Designing a nanobody against an LprI-like N-terminal domain, mutation by mutation

The target is a lysozyme inhibitor LprI-like N-terminal domain-containing protein from the Burkholderia cepacia complex.

Target sequence: MQDAACEHALFDLNRYYQKLRRKMPAHSAATLVRAQRAWVAFRDATAPLVGEDGRVDLIGARIATMKRLSETAGNK
Starting nanobody (VHH), with both chains numbered sequentially as shown: QVQLVESGGGLVQPGGRLRLSCAASGFTSSPNMRQWYRQSPGTERELVAAIAYSGSRTDYGDSVKGRFTISRDNAKTTVYLEMNSLKPEDTATYYCSAVEGMQQYWGRGTQVTVSS

Predicted complex (target, then binder):
Amino acid sequence: MQDAACEHALFDLNRYYQKLRRKMPAHSAATLVRAQRAWVAFRDATAPLVGEDGRVDLIGARIATMKRLSETAGNK
Amino acid sequence: QVQLVESGGGLVQPGGRLRLSCAASGFTSSPNMRQWYRQSPGTERELVAAIAYSGSRTDYGDSVKGRFTISRDNAKTTVYLEMNSLKPEDTATYYCSAVEGMQQYWGRGTQVTVSS
Repeated sequence: MQDAACEHALFDLNRYYQKLRRKMPAHSAATLVRAQRAWVAFRDATAPLVGEDGRVDLIGARIATMKRLSETAGNK
Repeated sequence: QVQLVESGGGLVQPGGRLRLSCAASGFTSSPNMRQWYRQSPGTERELVAAIAYSGSRTDYGDSVKGRFTISRDNAKTTVYLEMNSLKPEDTATYYCSAVEGMQQYWGRGTQVTVSS
């Protein structure tokens, strides 16, 4: 994957994911790790169905999920 | 098997500078990003710097912004951290990290001590 938009999206996703993982209690962090592994499998299975823009959108949707989880994790 | 090896740590006076290196091997594909973290006793690891595969995007911790620079040489699979204007607060074990396929890998760390 050499596209600049996808590279930047993956960079951002990883930053949000790691930040959230470190903030969570151990059991929630373990759940997040399992969820992210499932998402990677979903992304890989979906990749043949989407074009380059679709791959960026998929990552963007996951970033939005991470941001939402970060907001609610801080409230609990 | 993935390996990350840090080097370049040491003892330095306040205001000094150091350059850390982290050589990587064993990746099945090019890592998406490389990172430097640091940890002082009694604290959690904190991000120091991150760089995308192409080098086109970087991120820095607030406390090091403007003083530290991350760079990478993909031909050598090596990432660098140039540390300038070092302060006693920068004293920590510095860990290099790489991300490939959402998996995060860590080096063993190198000690940086800033003291008069």

The structures and the outcomes below were all computed, not measured, so read every statement about binding as a model's prediction.

Trial 1. The first trial changed the starting design at two positions, M33E in CDR1 and R57Y in CDR2. Computed binding went up, and the double mutant became the best design so far. The start had no reliable modelled pose, so its contacts can't be compared. In the new model, the binder's E33 formed a salt bridge with the target's R15, hydrogen-bonded to N14 and lay against F11. The binder's Y57 rested on the target's E7, H8 and F11. A plausible reason is that an acid suits basic R15 while an aromatic ring suits F11, though the two mutations were not tested apart.

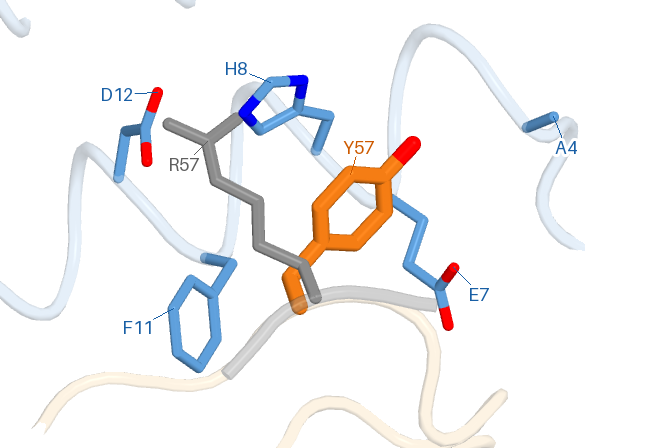
R57Y in CDR2, with the old side chain in gray, the new one in orange and target residues including E7, H8 and F11 in blue. Throughout, dashed lines are the polar contacts of just the one model drawn; the text goes by what most predictions agree on, which may be fewer bonds.

Trial 2. Next came Y53Q/D59K, both in CDR2. Predicted affinity was essentially unchanged, so the best design so far was kept without them. Y53 had made only slight contact with the target's E7, whereas Q53 formed a hydrogen bond to E7 through its own backbone. Residue 59 touched the target's F11 and R15 both as aspartate and as lysine. Elsewhere, the binder's Q104 gained a hydrogen bond to the target's R21. Lysine shares a positive charge with R15, which may have offset the new hydrogen bonds, but the contacts don't settle it.

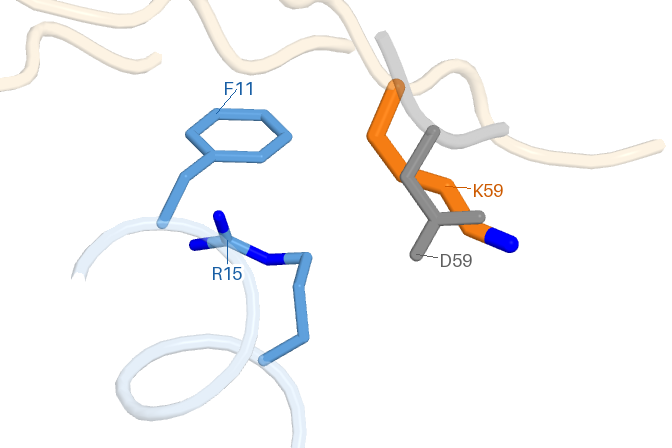
D59K in CDR2, shown with the target's F11 and R15.

Trial 3. A single mutation, M102E, was made in CDR3. It was predicted to make no real difference, and M102 stayed in the best design so far. Methionine had lain against the target's V40, and glutamate did the same. The binder's Y53 also gained a backbone hydrogen bond to the target's E7. Glutamate is charged and V40 is nonpolar, so this swap probably offered V40 nothing better than methionine already did.

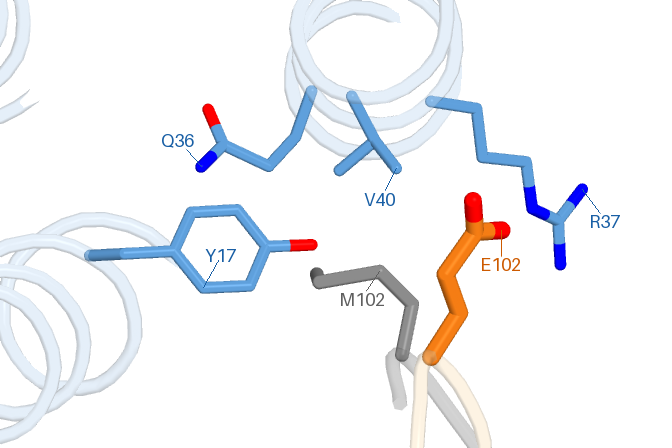
M102E in CDR3, shown near the target's V40, Y17, Q36 and R37.

Trial 4. This trial paired A52P/Y57Q in CDR2. Computed binding went down by a large margin, and neither mutation was carried forward. In the best design so far, A52 touched the target's E7 and F11, while Y57 covered E7, H8 and F11. The variant had no reliable modelled pose, so its own contacts can't be read. Losing the aromatic ring at 57 may have contributed, since glutamine is polar and offers no ring to F11, but A52P could equally be responsible.

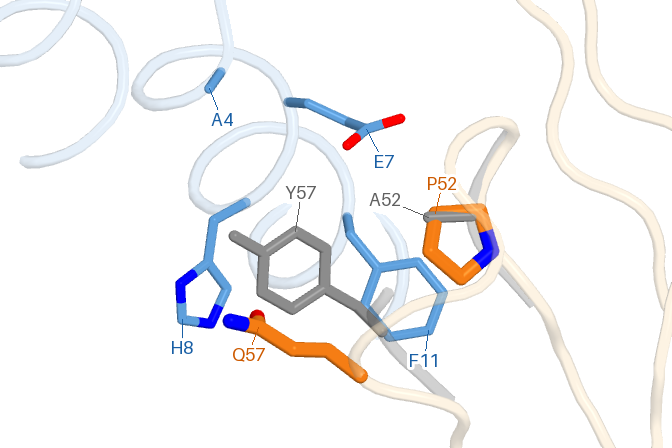
Y57Q and A52P laid onto the earlier design's pose, near the target's E7, H8 and F11.

Trial 5. Here A52S in CDR2 was combined with M102F in CDR3. The pair outperformed the previous best in silico and replaced it. S52 kept the contacts that A52 had made with the target's E7 and F11, and added a hydrogen bond to E7. The change at 102 was broader: methionine had touched only V40, whereas phenylalanine reached L13, N14, Y17, Q36, W39 and V40. Y53 and Q104 also gained hydrogen bonds, to the target's E7 and R21. A likely reason is that a large aromatic side chain suits a patch containing leucine, valine and aromatic residues, though the serine may have helped too.

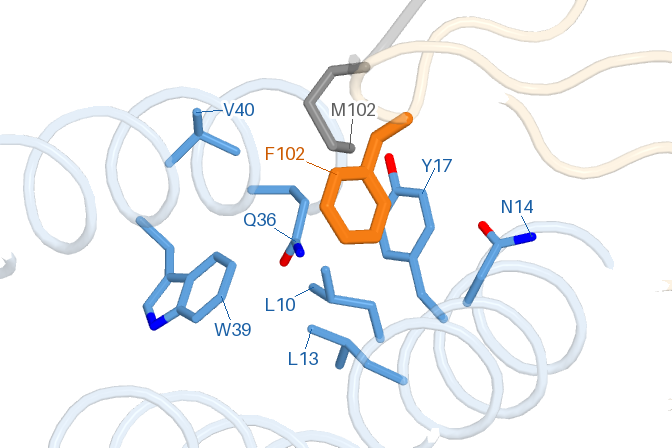
M102F in CDR3, shown with the target's L13, Y17, W39, V40 and neighboring residues.

Trial 6. Y53P in CDR2 was tested alone. It brought a predicted gain, and P53 joined the best design so far. Y53 had been held to the target's E7 by a backbone hydrogen bond. P53 gave that up and made direct side-chain contact with E7 instead, while the binder's Q104 newly touched the target's Q18. Because nothing else was mutated, the gain belongs to this change. Proline's small, rigid ring may suit the spot, but the contacts alone would not have made the result obvious.

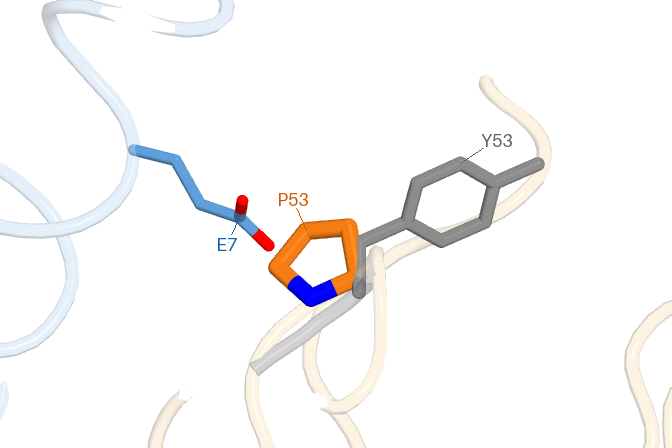
Y53P in CDR2, shown with the target's E7.

Trial 7. The next pair was S52A in CDR2 and F102W in CDR3. Predicted affinity decreased, and the best design so far kept S52 and F102. A52 still touched the target's E7 and F11 but lost the serine's hydrogen bond to E7. W102 held on to L10, L13, N14, Y17 and Q36, yet no longer reached W39 or V40. Tryptophan is bulkier than phenylalanine and may fit this patch less well. The lost hydrogen bond is an equally reasonable suspect.

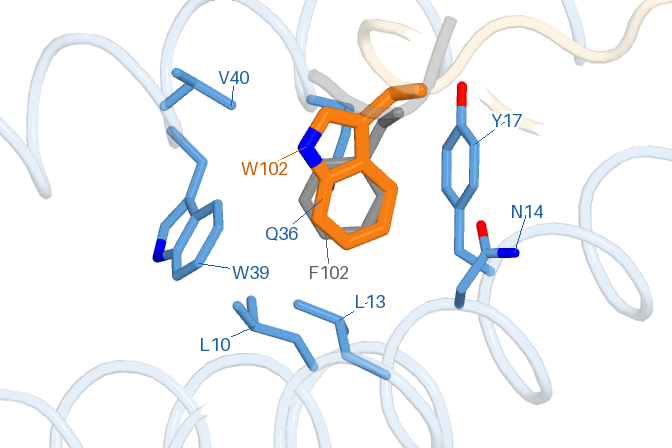
F102W in CDR3, shown with the target's L10, L13, Y17, W39, V40 and neighboring residues.

Trial 8. E33A in CDR1 was joined with Q104N in CDR3. The variant fell far behind in silico, and both mutations were dropped. A33 had no lasting contact with the target, so E33's salt bridge to R15, its hydrogen bond to N14 and its contact with F11 all vanished. N104 hydrogen-bonded to the target's Q18 but lost Q104's bond to R21. The binder's D59 picked up a salt bridge to R15, and V99 reached N14. Alanine has no charge to offer R15, which probably mattered, although Q104N may have had a share.

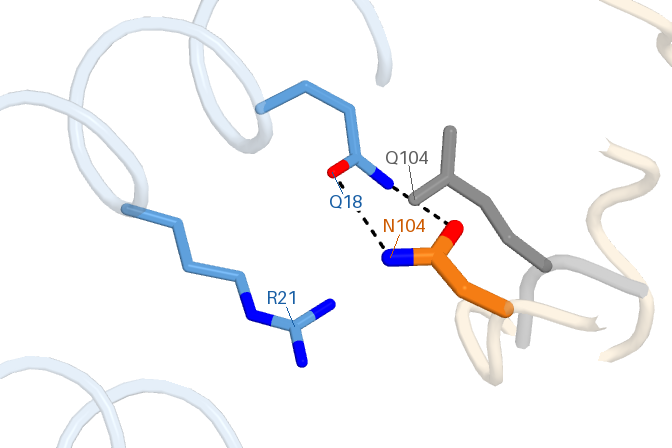
Q104N in CDR3, shown with the target's Q18 and R21.

Trial 9. Two positions were changed together, E33K in CDR1 and A50N in CDR2. Computed binding dropped steeply, and the best design so far stood. E33 had paired with the target's R15 and N14 and touched F11, while A50 also sat against F11. The variant gave no trustworthy pose, so its replacement contacts are unknown. Lysine would bring a positive charge toward basic R15, which is a likely problem. The effect of the larger, polar N50 can't be separated from it.

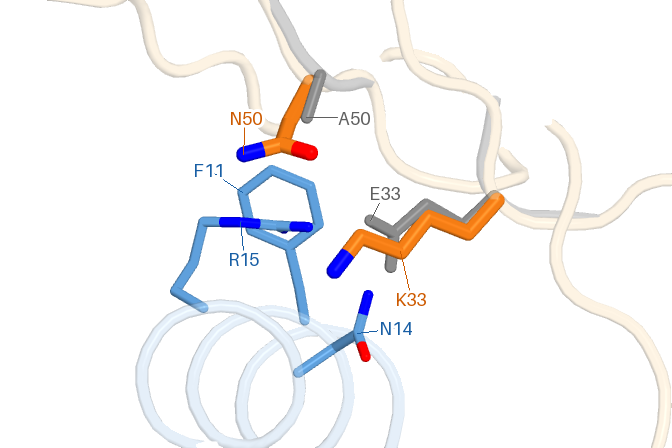
E33K and A50N laid onto the earlier design's pose, near the target's F11, N14 and R15.

Trial 10. This trial combined E33A in CDR1 with P53S in CDR2. The pair underperformed in silico, leaving E33 and P53 in place. As in trial 8, A33 made no lasting contact with the target, while D59 gained a salt bridge to R15 and V99 reached N14. S53 grazed the target's E7 where P53 had made fuller contact. The loss of E33's charge is a reasonable explanation, with weaker contact at 53 as a possible addition.

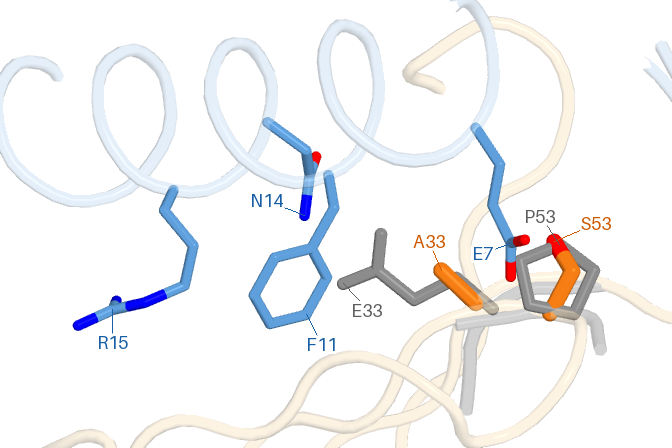
E33A and P53S, shown with the target's E7, F11, N14 and R15.

Trial 11. Y57R in CDR2 was tried with F102L in CDR3. A large predicted loss followed, and neither was kept. R57 stayed against the target's H8 and F11 and formed a salt bridge with D12, but lost E7. L102 kept only V40 out of the broad patch that F102 had covered. The binder's S56 gained a hydrogen bond to H8, while Q104 lost its contacts with Q18 and R21. Leucine is smaller than phenylalanine and has no ring, so the shrunken CDR3 contact may explain much of the loss, but Y57R remains a suspect.

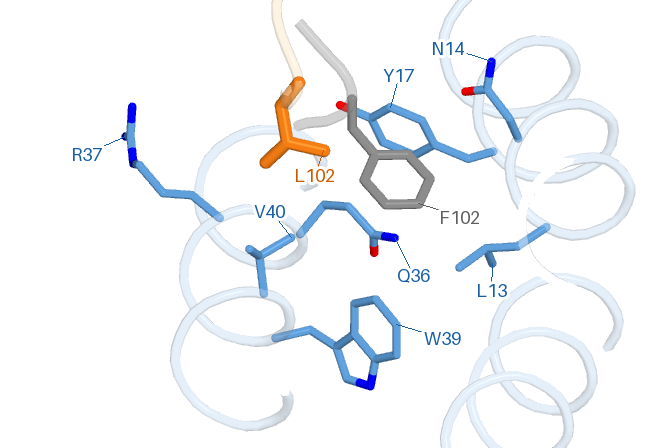
F102L in CDR3, shown with the target's L13, Y17, Q36, W39, V40 and neighboring residues.

Trial 12. Two CDR3 mutations, G101N/Q104N, were made together. Computed binding went up, and the pair was carried into the best design so far. G101 had made no lasting contact, whereas N101 lay against the target's V40. N104 hydrogen-bonded to Q18, giving up Q104's bond to R21. The binder's D59 also gained a salt bridge to the target's R15. Glycine has no side chain to reach with, so N101 may account for part of the gain. The result also shows that Q104N can sit in an improved design, which points suspicion for trial 8 toward E33A.

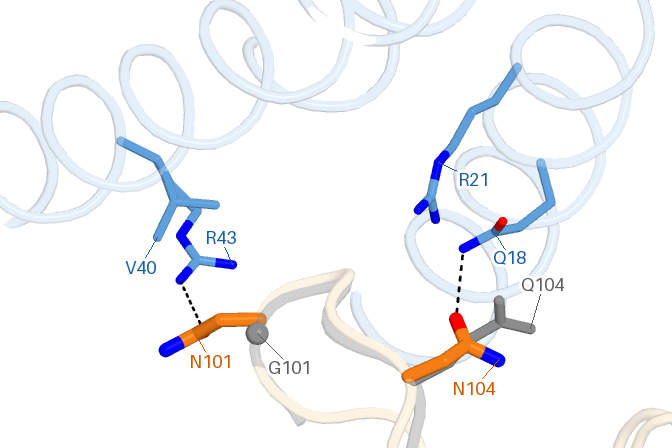
Q104N and G101N in CDR3, shown with the target's Q18, R21, V40 and R43.

Trial 13. Q35T in CDR1 accompanied Y57H in CDR2. Together they brought a predicted loss, and the best design so far was unchanged. H57 still touched the target's H8 and F11 but not E7. T35 kept a slight contact with R15 and lost the one Q35 had with N14. The binder's Q103 gained a hydrogen bond to R37 and E33 touched N14 more closely, but D59 lost its salt bridge to R15. Histidine's smaller ring may cover less than tyrosine's, though Q35T may also have played a part.

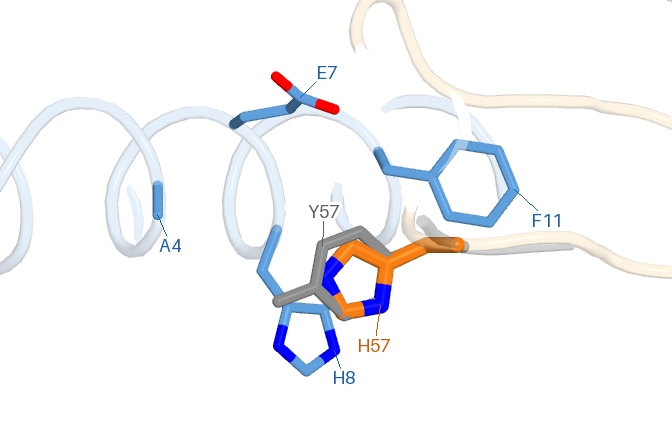
Y57H in CDR2, shown with the target's E7, H8 and F11.

Trial 14. In CDR2, S54D was paired with T58S. The variant did worse in silico, so S54 and T58 remained. S54 had hydrogen-bonded to the target's E7 through both its backbone and its side chain. D54 lost those bonds and put a negative charge close to an acidic residue. S58 touched F11 only lightly, as T58 had. S52 also lost its hydrogen bond to E7, and Y57 left E7 while gaining a bond to H8. Repulsion between D54 and E7 is the likeliest reason.

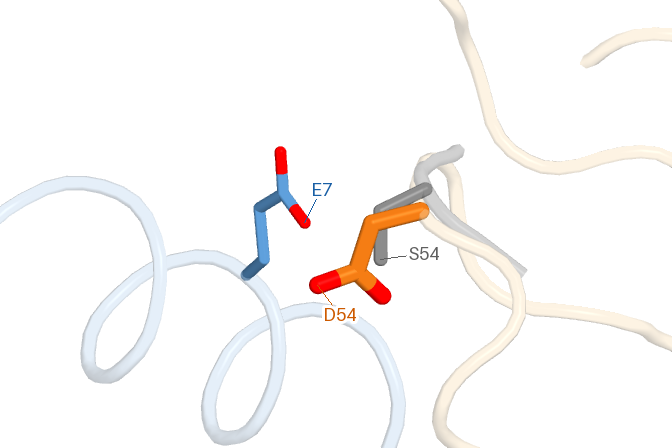
S54D in CDR2, shown with the target's E7.

Trial 15. P31L in CDR1 was tested with F102L in CDR3. Predicted affinity decreased, and both positions kept their earlier residues. P31 had grazed the target's Q2, and L31 made no lasting contact. L102 touched N14, Q36, W39 and V40, but lost L10, L13 and Y17. The binder's Q103 moved against the target's R37. As in trial 11, the smaller, ringless leucine covered less of the patch, which probably hurt, with P31L a less certain contributor.

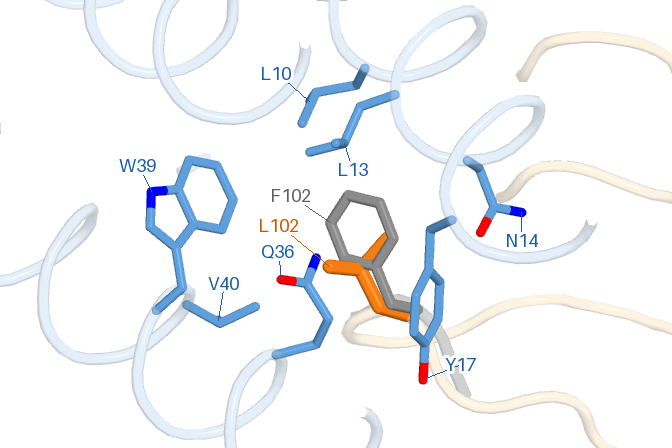
F102L in CDR3, shown with the target's L10, L13, Y17, W39, V40 and neighboring residues.

Trial 16. E33A/P53S returned, this time in the design carrying N101 and N104. The computed loss was large, and the best design so far held. S53 now hydrogen-bonded to the target's E7 through both backbone and side chain, a stronger set of contacts than in trial 10. A33 again left R15, N14 and F11 without a lasting partner, while V99 touched N14. Since the new bonds at 53 did not rescue the variant, the missing acid at 33 is the more likely cause.

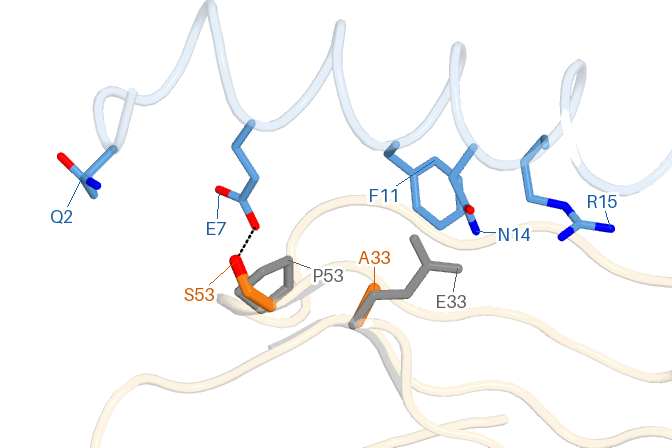
P53S and E33A, shown with the target's Q2, E7, F11, N14 and R15.

Trial 17. This trial joined E33Y in CDR1 with Y57R in CDR2. It is expected to hurt binding badly, and neither mutation was adopted. Y33 lay against the target's L10 and F11 and hydrogen-bonded to the backbone of E7, but lost E33's links to N14 and R15. R57 again made a salt bridge to D12 while losing E7. S56 gained hydrogen bonds to E7 and H8, V99 reached N14, and D59 lost its contact with R15. Tyrosine is uncharged and can't replace the acid's salt bridge, a probable factor alongside Y57R.

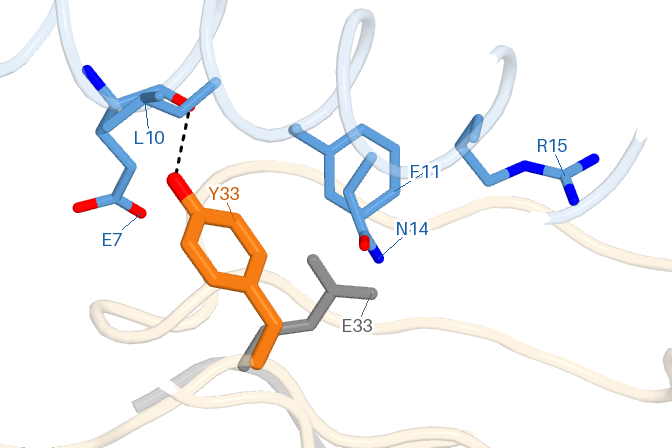
E33Y in CDR1, shown with the target's E7, L10, F11, N14 and R15.

Trial 18. A50G in CDR2 was combined with F102K in CDR3. Computed binding fell sharply, and the best design so far was left as it was. G50 only grazed the target's F11, where A50 had made fuller contact. K102 touched Q36, R37 and V40 and formed a backbone hydrogen bond to Y17, but lost L10, L13, N14 and W39. N104 gained a bond to R21, while N101 lost V40. A charged lysine suits this largely nonpolar patch poorly and sits near basic R37, which probably hurt. A50G may have added to the loss.

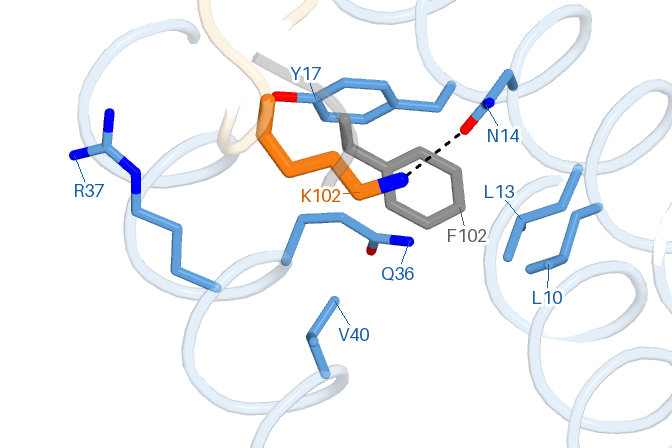
F102K in CDR3, shown with the target's L10, L13, Y17, Q36, R37, V40 and neighboring residues.

The overall best is therefore the design from trial 12, which carries M33E, A52S, Y53P, R57Y, G101N, M102F and Q104N. It is predicted to bind far better than the start, and its modelled interface is confident.

Final design: QVQLVESGGGLVQPGGRLRLSCAASGFTSSPNERQWYRQSPGTERELVAAISPSGSYTDYGDSVKGRFTISRDNAKTTVYLEMNSLKPEDTATYYCSAVENFQNYWGRGTQVTVSS

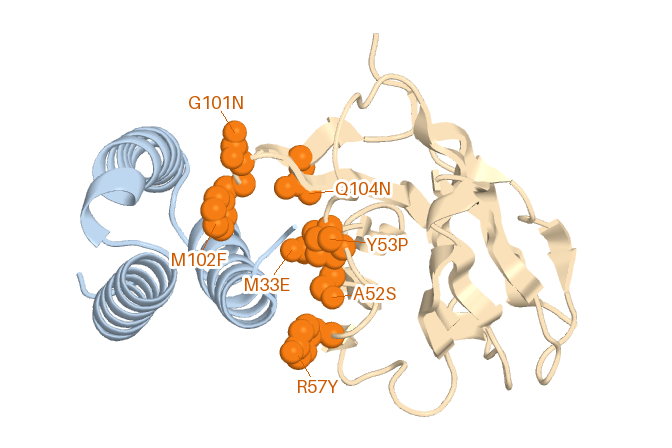
The whole final complex, with the target in pale blue, the binder in pale orange and the side chains that differ from the start as orange spheres.

What this target wants from a binder, as far as the predictions go, is an acid, a cluster of small CDR2 residues and two well-placed aromatic rings.

At position 33 the predictions favor glutamate, which pairs with the target's R15 and N14. Alanine, lysine and tyrosine all appeared in losing variants, though always beside another mutation. At 57 they favor tyrosine over E7, H8 and F11. Glutamine, arginine and histidine all came out behind in pairs, and arginine did so despite its salt bridge to D12.

Around the target's acidic E7, small residues that add no negative charge look best: S52, P53 and S54. Only the proline was shown to help by itself, and aspartate at 54 is best avoided. A50 fits against F11, and both asparagine and glycine there came with large losses, again in pairs. D59 can pair with R15, but its importance is unclear, since lysine there, alongside Y53Q, changed little.

In CDR3, position 102 calls for phenylalanine, which spans L10, L13, Y17, W39 and V40. Leucine and lysine covered less of this patch, tryptophan missed W39 and V40, and glutamate was no better than methionine. N101 and N104 were favored together, through V40 and Q18, but their separate contributions remain unknown.